Antibody mutations against a DUF2188 domain protein

The target, a DUF2188 domain-containing protein from Actinomycetes: MSQPPVETYYENGKWKDKVEGKERAFKTFETKAEAQAAGRERAKELETEHIIKNMDGKISEKKSYGNDPRPPKGSRG

The starting antibody Fv: VH: EVQLLESGGGLVQPGGSLRLSCAASGFTFSKYDMNWVRQAPGKGLEWVSSIYRLRGSTYYADSVKGRFTISRDNSKNTLYLQMNSLRAEDTAVYYCAGFKFALGMAVWGQGTTVTVSS VL: DIQMTQSPSSLSASVGDRVTITCRSSQRILYDLNWYQQKPGKAPKLLIFVADRLYSGVPSRFRGSGSETDFTLTISGLQPEDSATYYCQQDDGHVYTFGGGTKVEIK

Computed backbone of the complex, before any changes:
């Protein structure tokens, strides 16, 4: 039913986007801004969640692009 | 050469219907999320509707929900907008626009004019 | 829906001037903002995407900046051909929203 989230993250000196559960990033960028835009587009197209992580791996932003109502505070991380 | 060409505009009475087409050439149409954007005379740009490439999901501005239907036929490289229950405020130039992967609406047609008048 | 408030609605400036147009979103949109130029009788053209990236073929005197809620388009060294209306547009959500436009006129 729901599609896996799209993740924007930092690895090996580059910003990357992948679909959660996939081994490889589908896109790699020099800047966070570019990676966020690409990850957002994919998440919108898949109607799933876009998870953005800082360089240290902590989640800095989550946005939902599915049909789900907005979850209660705290359940989104 | 990348092109989008709208057609199907015209004069129609309130309550009437009209179907717009947008023919694409010079690029891989199926790789674009497609949009309709309109502009009333002397006014700014207003997004009308989108259809996404991956799942075919559709989204509409509140002003047209329930009255307009966006669709695409990738085998014909054509985007459509079915407009029903037309109102005077729908009078505008209608542009089709292609949204390519994180670049915004990079490709635009010349527009087709819809006039809703009794 | 995300509302985009653009200011000023119009401005008049001389060739060579530095012009600044602002765009403010009603909610946080990170970098998901594009800028378009539209000349009378023509379709819009993409200028800037992802808040600050210059689209191919756009002169370097155009610069985008900002993030989250406050965004700026700057034209440094205004040219006669820059007389146009400029629109910001958010694509953070499924419902896209344009700003009201800024008409730039040459004195």
């Amino acid at each position: 039913m729901s599609q896996p989230p799209v993740e924007t993250y930092y690895e090996n000196g580059k910003w990357k986007d992948k679909v959660e559960g996939k081994e490889r990033a589908f896109k790699t960028f020099e800047t966070k801004a570019e990676a966020q835009a690409a990850g957002r587009e994919r998440a919108k197209e898949l109607e799933t969640e876009h998870i953005i992580k800082n360089m240290d791996g902590k989640i800095s932003e989550k946005k939902s692009y599915g049909n789900d109502p907005r979850p209660p505070k705290g359940s989104r991380g | 050469e990348v092109q989008l060409l709208e057609s199907g505009g015209g004069l129609v009475q309130p309550g009437g219907s009209l179907r717009l087409s947008c023919a694409a050439s010079g690029f891989t149409f199926s790789k674009y999320d497609m949009n309709w954007v309109r502009q009333a005379p002397g006014k700014g740009l207003e997004w009308v509707s989108s259809i996404y490439r991956l799942r075919g999901s559709t989204y509409y501005a509140d002003s047209v929900k329930g009255r307009f239907t966006i669709s695409r036929d990738n085998s014909k490289n054509t985007l459509y907008l079915q407009m029903n229950s037309l109102r005077a405020e729908d009078t505008a130039v209608y542009y089709c626009a292609g949204f390519k992967f994180a670049l915004g609406m990079a490709v635009w047609g010349q527009g087709t004019t819809v006039t809703v008048s009794s | 829906d995300i509302q985009m408030t653009q200011s000023p609605s119009s401005l008049s400036a001389s060739v060579g001037d530095r012009v600044t147009i602002t765009c403010r979103s009603s909610q946080r949109i990170l970098y998901d903002l594009n800028w378009y130029q539209q000349k009378p009788g023509k379709a819009p053209k993409l200028l800037i995407f992802v808040a600050d990236r210059l689209y191919s073929g756009v002169p370097s005197r155009f610069r985008g900046s900002g993030s989250e809620t406050d965004f700026t388009l700057t034209i440094s060294g205004l040219q006669p051909e820059d007389s146009a209306t400029y629109y910001c547009q958010q694509d953070d959500g499924h419902v896209y929203t344009f700003g009201g436009g800024t008409k730039v006129e040459i004195k």

The site centers on the target's helix from A33 to L46, with E47 just beyond it and strand and loop residues such as K27, E61, K63 and Y65 alongside. Antibody residues are labelled HC (heavy chain) or LC (light chain) and numbered sequentially along each chain; unlabelled residues are the target's. All structures and outcomes here are computed, and none has been checked by experiment. Each mutant is compared with the parent, the best design up to that point.

What does LC H94K do? This CDR-L3 histidine lies against K44 and Y65 and hydrogen-bonds to the Y65 backbone.

Result: Predicted binding is reduced, and the mutant cannot be placed reliably on the target. A full positive charge may be unwelcome beside K44.

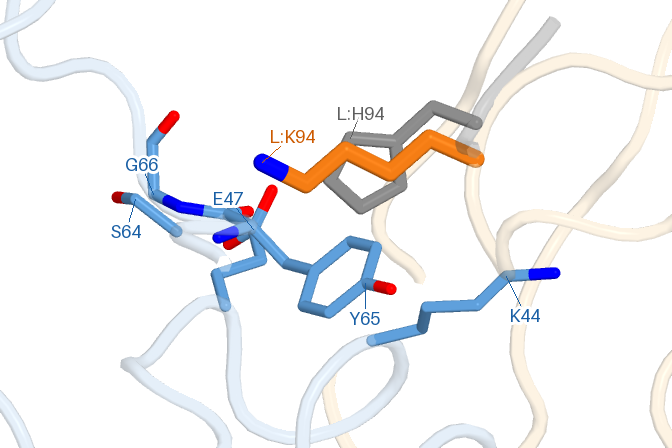
LC H94K overlaid on the parent's pose near K44, E47 and Y65, with the old side chain gray, the new one orange and target residues blue. Throughout, dashed lines are the polar contacts of just the one model drawn; a bond that most other predictions lack is treated as absent in the text.

What about LC G93S, next door? The glycine's backbone hydrogen-bonds to K44.

Result: The mutation is predicted to destabilize the complex, and no dependable pose emerges. Serine can make the same backbone bond, so the contacts do not explain the loss.

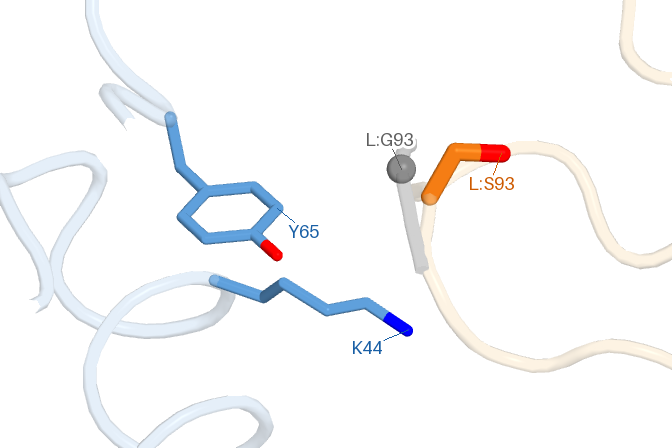
LC G93S with K44 and Y65.

How does LC Y31F/D32S/H94K fare? In CDR-L1, LC Y31 touches A33 and Q36, and LC D32 forms a salt bridge with R40. LC H94 rests on K44 and Y65.

Result: Predicted binding drops, with the pose left uncertain. Serine cannot supply the charge that pairs with R40, but the lysine was already unfavorable alone, so the CDR-L1 mutations cannot be judged separately.

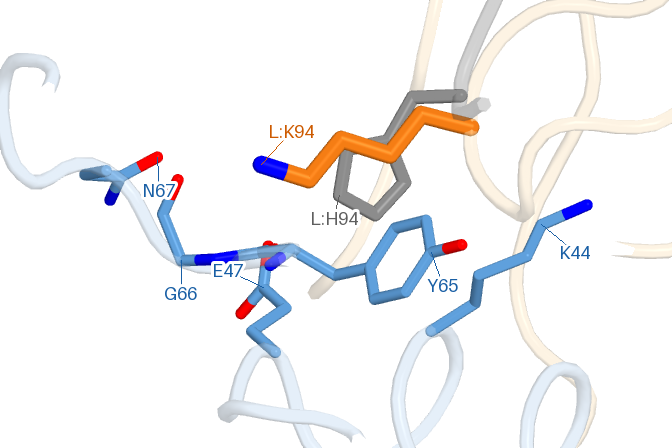
LC H94K from this mutant, overlaid on the parent's pose near K44, Y65 and G66.

Does LC R53K make a difference? This CDR-L2 arginine lies against E34, near the start of the helix, and forms a salt bridge with it.

Result: Predicted binding is improved, and this mutant becomes the parent. The lysine still touches E34, though without the salt bridge. HC F101 trades contact with K27 for R42, and HC A102 leaves A37. CDR-H3 may be settling differently, but the contacts give no clear reason for the gain.

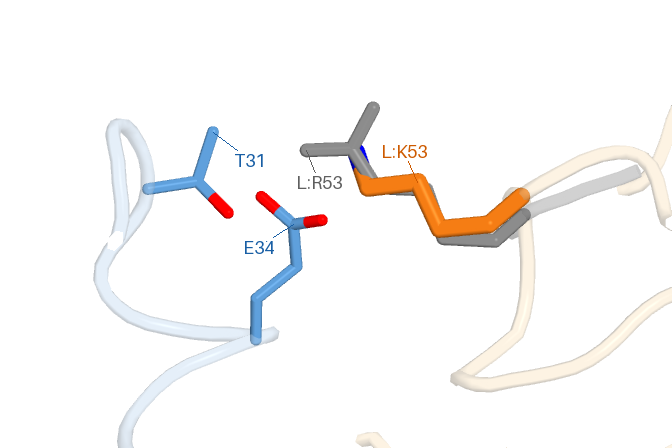
LC R53K with T31 and E34.

What happens with HC Y52F? The CDR-H2 tyrosine sits against K44 and E45.

Result: Predicted binding falls sharply, and the model finds no trustworthy pose. Only a hydroxyl is removed. It has no assigned hydrogen bond to the target, but its polarity may suit these charged neighbors.

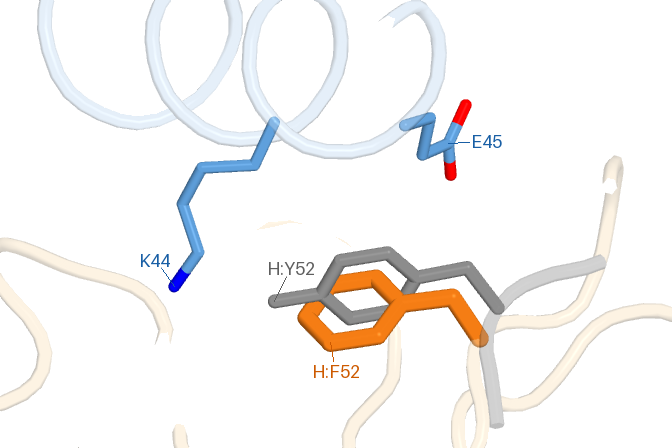
HC Y52F with K44 and E45.

And LC Y96D? This CDR-L3 tyrosine both leans on K44 and hydrogen-bonds to it.

Result: The complex is predicted to be strongly destabilized, with no clear placement. Although aspartate complements lysine in charge, it probably lacks the reach and bulk of the tyrosine.

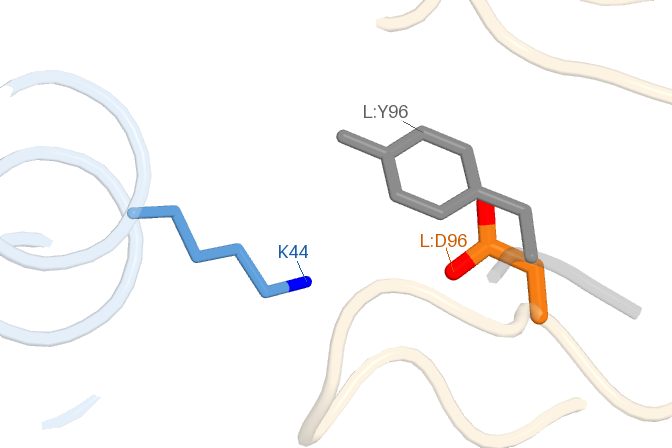
LC Y96D with K44.

What is the effect of HC F101D? The CDR-H3 phenylalanine covers A38, E41 and R42.

Result: There is a large loss of predicted binding, and the pose is unresolved. The ring probably suits the nonpolar surface formed by A38 and the stems of its neighbors, whereas aspartate covers little and brings negative charge near E41.

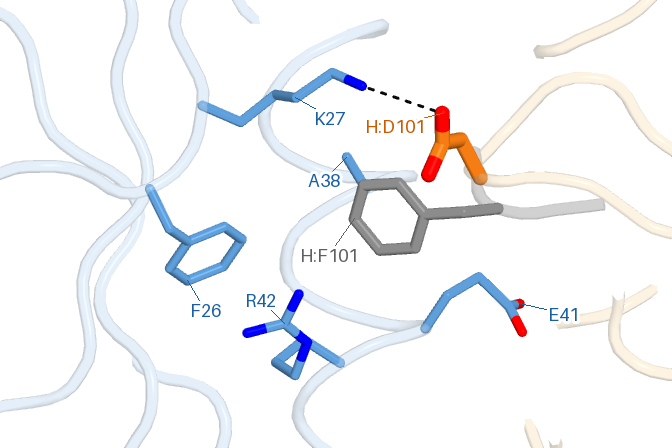
HC F101D with K27, A38, E41 and R42.

How does HC S57W/HC F101W/LC Y96F compare? HC S57 in CDR-H2 hydrogen-bonds to E47, HC F101 lies on the helix, and LC Y96 hydrogen-bonds to K44.

Result: Predicted binding is greatly reduced, without a credible pose. Hydroxyls that bond to the target disappear and bulky rings arrive; either could be responsible.

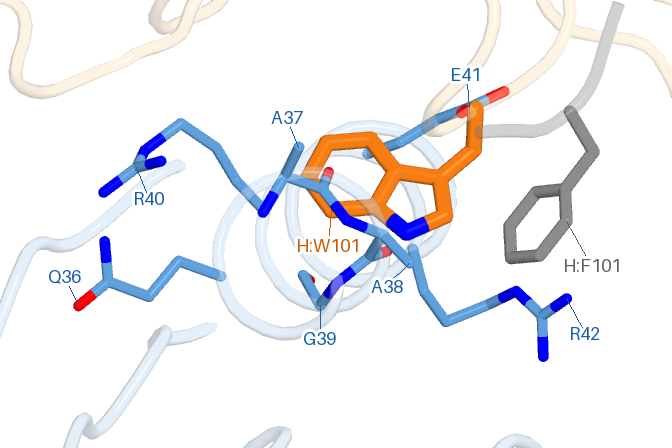
HC F101W from this mutant, overlaid on the parent's pose near A38, E41 and R42.

What does HC F101W do by itself? Again, the phenylalanine starts on A38, E41 and R42.

Result: Predicted binding is reduced. The pose shifts, putting the tryptophan farther along the helix on K44 and E45, while HC D33 moves away from E41 and E45. The larger ring may not fit the original spot, which suggests that size matters as well as aromaticity.

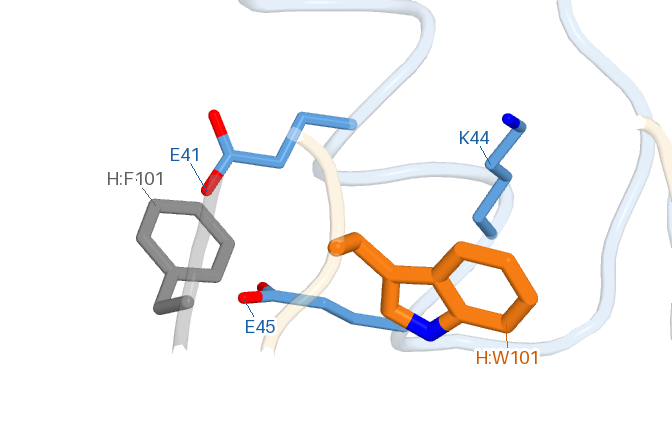
HC F101W with E41, K44 and E45, the parent overlaid on the new pose.

What comes of HC R53H/R55S/F99L? In CDR-H2, HC R53 forms a salt bridge with E45 while close to the like-charged R42, and HC R55 touches L46 and pairs with E47. HC F99 in CDR-H3 rests on E41.

Result: Together these are predicted to destabilize the complex severely, and no reliable arrangement is found. Removing the positive partners of E45 and E47 is a plausible cause, though the leucine may contribute.

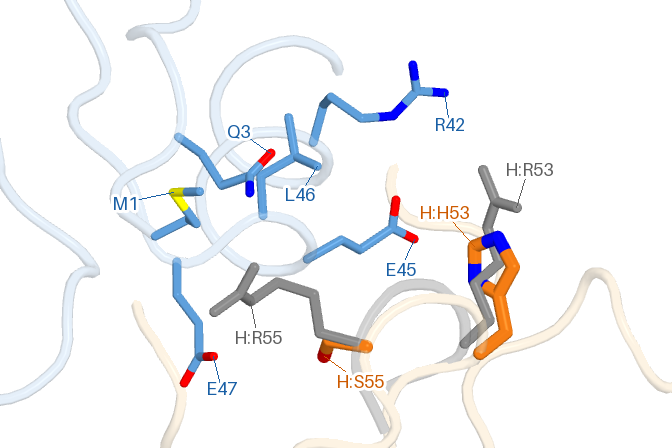
HC R53H/R55S overlaid on the parent's pose near R42, E45, L46 and E47.

What about HC F99Y/LC D32E/LC Y96I? The original residues touch E41, pair with R40 and hydrogen-bond to K44, respectively.

Result: Predicted binding is far weaker, and the pose is in doubt. The first two mutations are chemically mild, while isoleucine removes both ring and hydroxyl beside K44. That echoes LC Y96D, but no single cause is isolated.

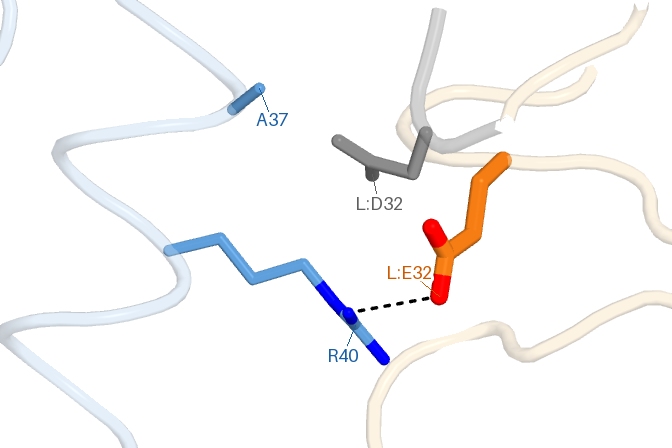
LC D32E with A37 and R40.

How does the complex respond to HC S57T/HC F99H/LC K53Y? HC S57 bonds to E47, HC F99 touches E41, and LC K53 touches E34.

Result: It is predicted to be much less stable, with no convincing pose. Losing the positive charge by E34, crowding E47 with a branched side chain, or placing a more polar ring on E41 could each play a part.

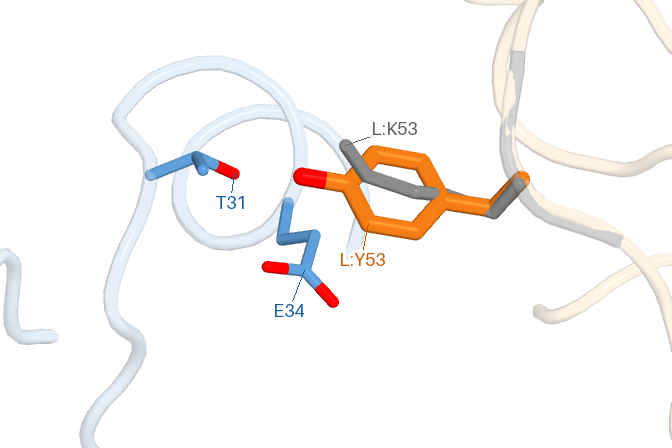
LC K53Y overlaid on the parent's pose near T31 and E34.

What follows from HC Y52Q/HC L103V/LC D91Y? HC Y52 lies on K44 and E45, HC L103 in CDR-H3 only grazes E41, and LC D91 in CDR-L3 bonds to K44 through its backbone.

Result: Predicted binding declines steeply, and the antibody has no well-defined placement. Taken with HC Y52F, this is consistent with a need for both the ring and hydroxyl of tyrosine, though the other mutations cloud the inference.

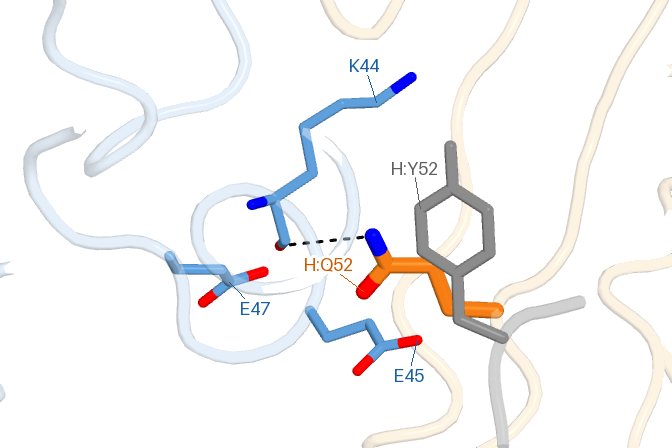
HC Y52Q with K44, E45 and E47.

Does LC D92E matter? In the parent, this CDR-L3 aspartate forms salt bridges with R40 and K63 and a backbone hydrogen bond to Y65.

Result: The mutation is predicted to stabilize the complex and is carried forward. Glutamate gives up the R40 bridge but keeps the other bonds, lies against K63 and adds a hydrogen bond to Y65. LC L30 picks up contact with E61, while LC Y96 nestles less closely against K44. The longer acid probably reaches K63 and Y65 more comfortably.

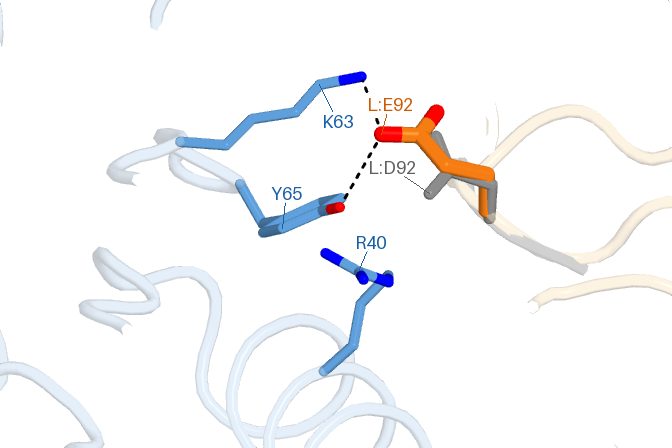
LC D92E with R40, K63 and Y65.

What does HC D33N/HC A102P/LC L30Y do? HC D33 in CDR-H1 touches E45 and sits near the negative charges of both E41 and E45. HC A102 in CDR-H3 touches A38 and bonds to E41 through its backbone. LC L30 in CDR-L1 touches E61.

Result: Predicted binding is improved, and all three mutations enter the parent. The asparagine hydrogen-bonds to E41 and E45, the proline stays on A38 without the backbone bond, and the tyrosine lies against R40. HC R55 gains contact with Q3. LC E92 shifts its packing from K63 to Y65 and loses its backbone bond, and LC Y96 loses its bond to K44. Replacing charge repulsion with hydrogen bonds is an appealing explanation, but the credit cannot be divided.

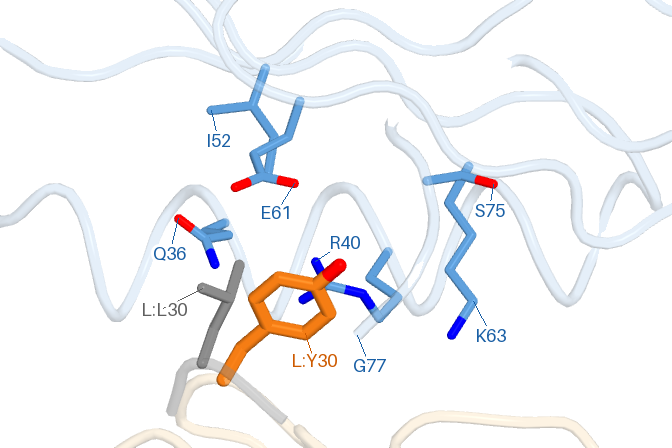
LC L30Y with Q36, R40, E61 and K63.

How does LC H94K behave in this parent? The histidine still touches K44 and Y65 and bonds to the Y65 backbone.

Result: Predicted binding is greatly reduced. The lysine keeps those contacts, reaches G77 and bonds to the G66 backbone, and LC E92 pairs with R40. However, HC Y59 loses its hydrogen bond to E47, and HC F101 loses contact with K27 and R42. Local gains seem to come at the heavy chain's expense, and positive charge beside K44 may again be a liability.

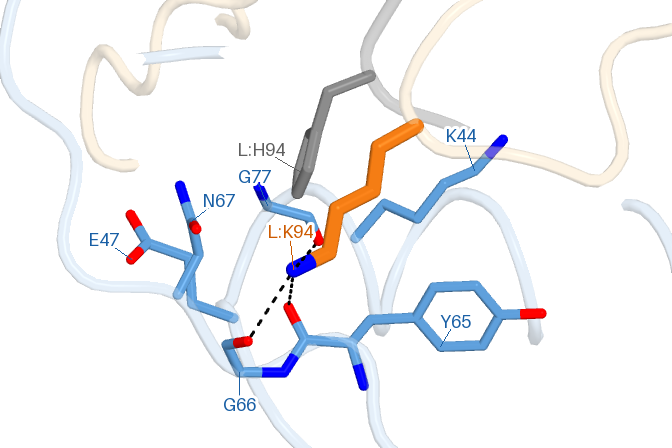
LC H94K with K44, Y65, G66 and G77.

What happens with LC D52S/D91R/G93S? LC D52 in CDR-L2 has no lasting contact with the target, while LC D91 and LC G93 bond to K44 through their backbones.

Result: The combination is predicted to stabilize the complex and becomes the parent. Both backbone bonds persist, LC R91 forms a salt bridge with E41, and LC S52 stays clear of the target. LC D32 settles against A37 and R40, and LC K53 pairs with E34. In exchange, HC N33 loses its bond to E41, HC R53 its packing against E45, and LC H94 its bond to Y65. Giving E41 a positive partner may drive the gain, although that mutation is not tested alone. LC G93S, unfavorable by itself earlier, is accommodated in this setting.

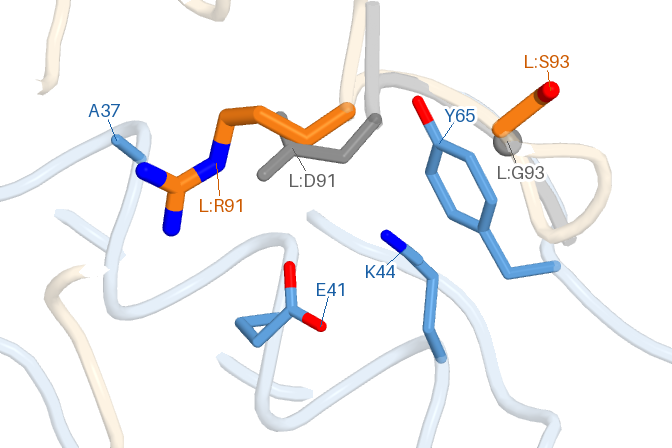
LC D91R/G93S with A37, E41, K44 and Y65.

What is the effect of HC L54F/LC Y30F/LC V50D? HC L54 in CDR-H2 touches E45 and L46, LC Y30 touches R40 and E61, and LC V50 in CDR-L2 covers A33 and A37.

Result: Predicted binding drops heavily, and the pose shifts. HC F54 keeps the leucine's contacts, LC F30 keeps only R40, and LC D50 ends up near the like-charged E41. HC F101 slides toward K44 and E45, HC Y52 leaves K44 and meets E47, and HC N33 loses E45. Putting an acid on the nonpolar alanine patch is a likely culprit, though the other mutations may share the blame.

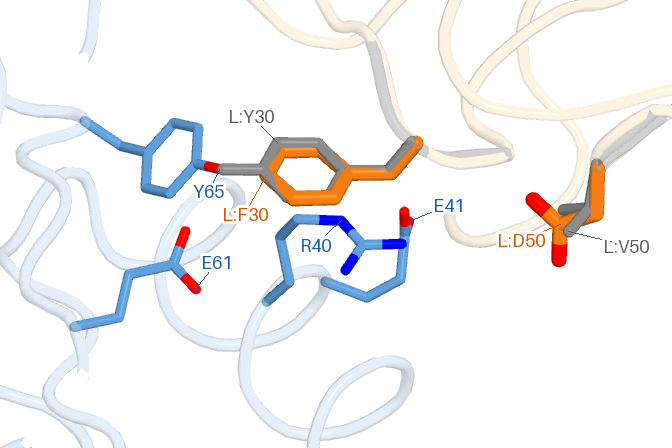
LC Y30F/V50D with R40, E41, E61 and Y65, the parent overlaid on the new pose.

The best design overall carries HC D33N/A102P and LC L30Y/D52S/R53K/D91R/D92E/G93S. Its modelled interface is confident, and its predicted binding is much improved over the start.

Its sequence: VH: EVQLLESGGGLVQPGGSLRLSCAASGFTFSKYNMNWVRQAPGKGLEWVSSIYRLRGSTYYADSVKGRFTISRDNSKNTLYLQMNSLRAEDTAVYYCAGFKFPLGMAVWGQGTTVTVSS VL: DIQMTQSPSSLSASVGDRVTITCRSSQRIYYDLNWYQQKPGKAPKLLIFVASKLYSGVPSRFRGSGSETDFTLTISGLQPEDSATYYCQQRESHVYTFGGGTKVEIK

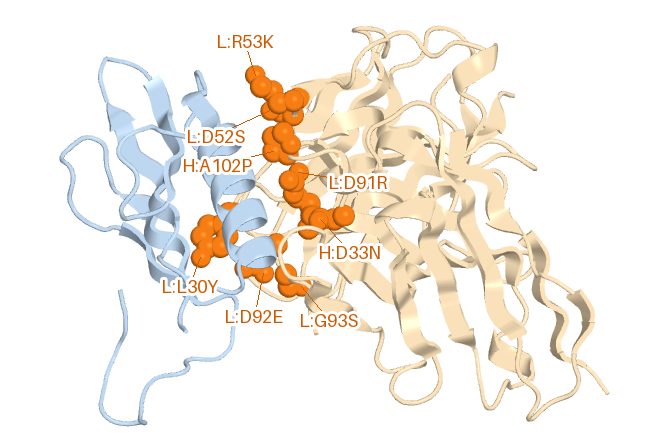
The final complex, with the target pale blue, the antibody pale orange and side chains that differ from the start as orange spheres.

What does this target want from a binder? The predictions favor matching its charges residue by residue. In the best design, LC K53, LC R91, HC R53, HC R55 and LC R28 pair with E34, E41, E45, E47 and E61, respectively, while LC D32 pairs with R40 and the longer LC E92 with K63. Neutral hydrogen-bond donors complete the acidic end of the helix: HC N33 at E45, and HC S57 and HC Y59 at E47.

The helix's alanines appear to suit nonpolar side chains of moderate size, with LC V50 on A33 and A37, and HC F101 and HC P102 on A38. Around K44, the predictions favor polar rings at HC Y52, LC H94 and LC Y96, supported by CDR-L3 backbone bonds.

Single mutants argue against lysine at LC 94, phenylalanine at HC 52, aspartate at LC 96, and aspartate or tryptophan at HC 101. Combined mutants suggest, less firmly, avoiding acids near E41 and the alanine patch, and keeping the CDR-H2 arginines.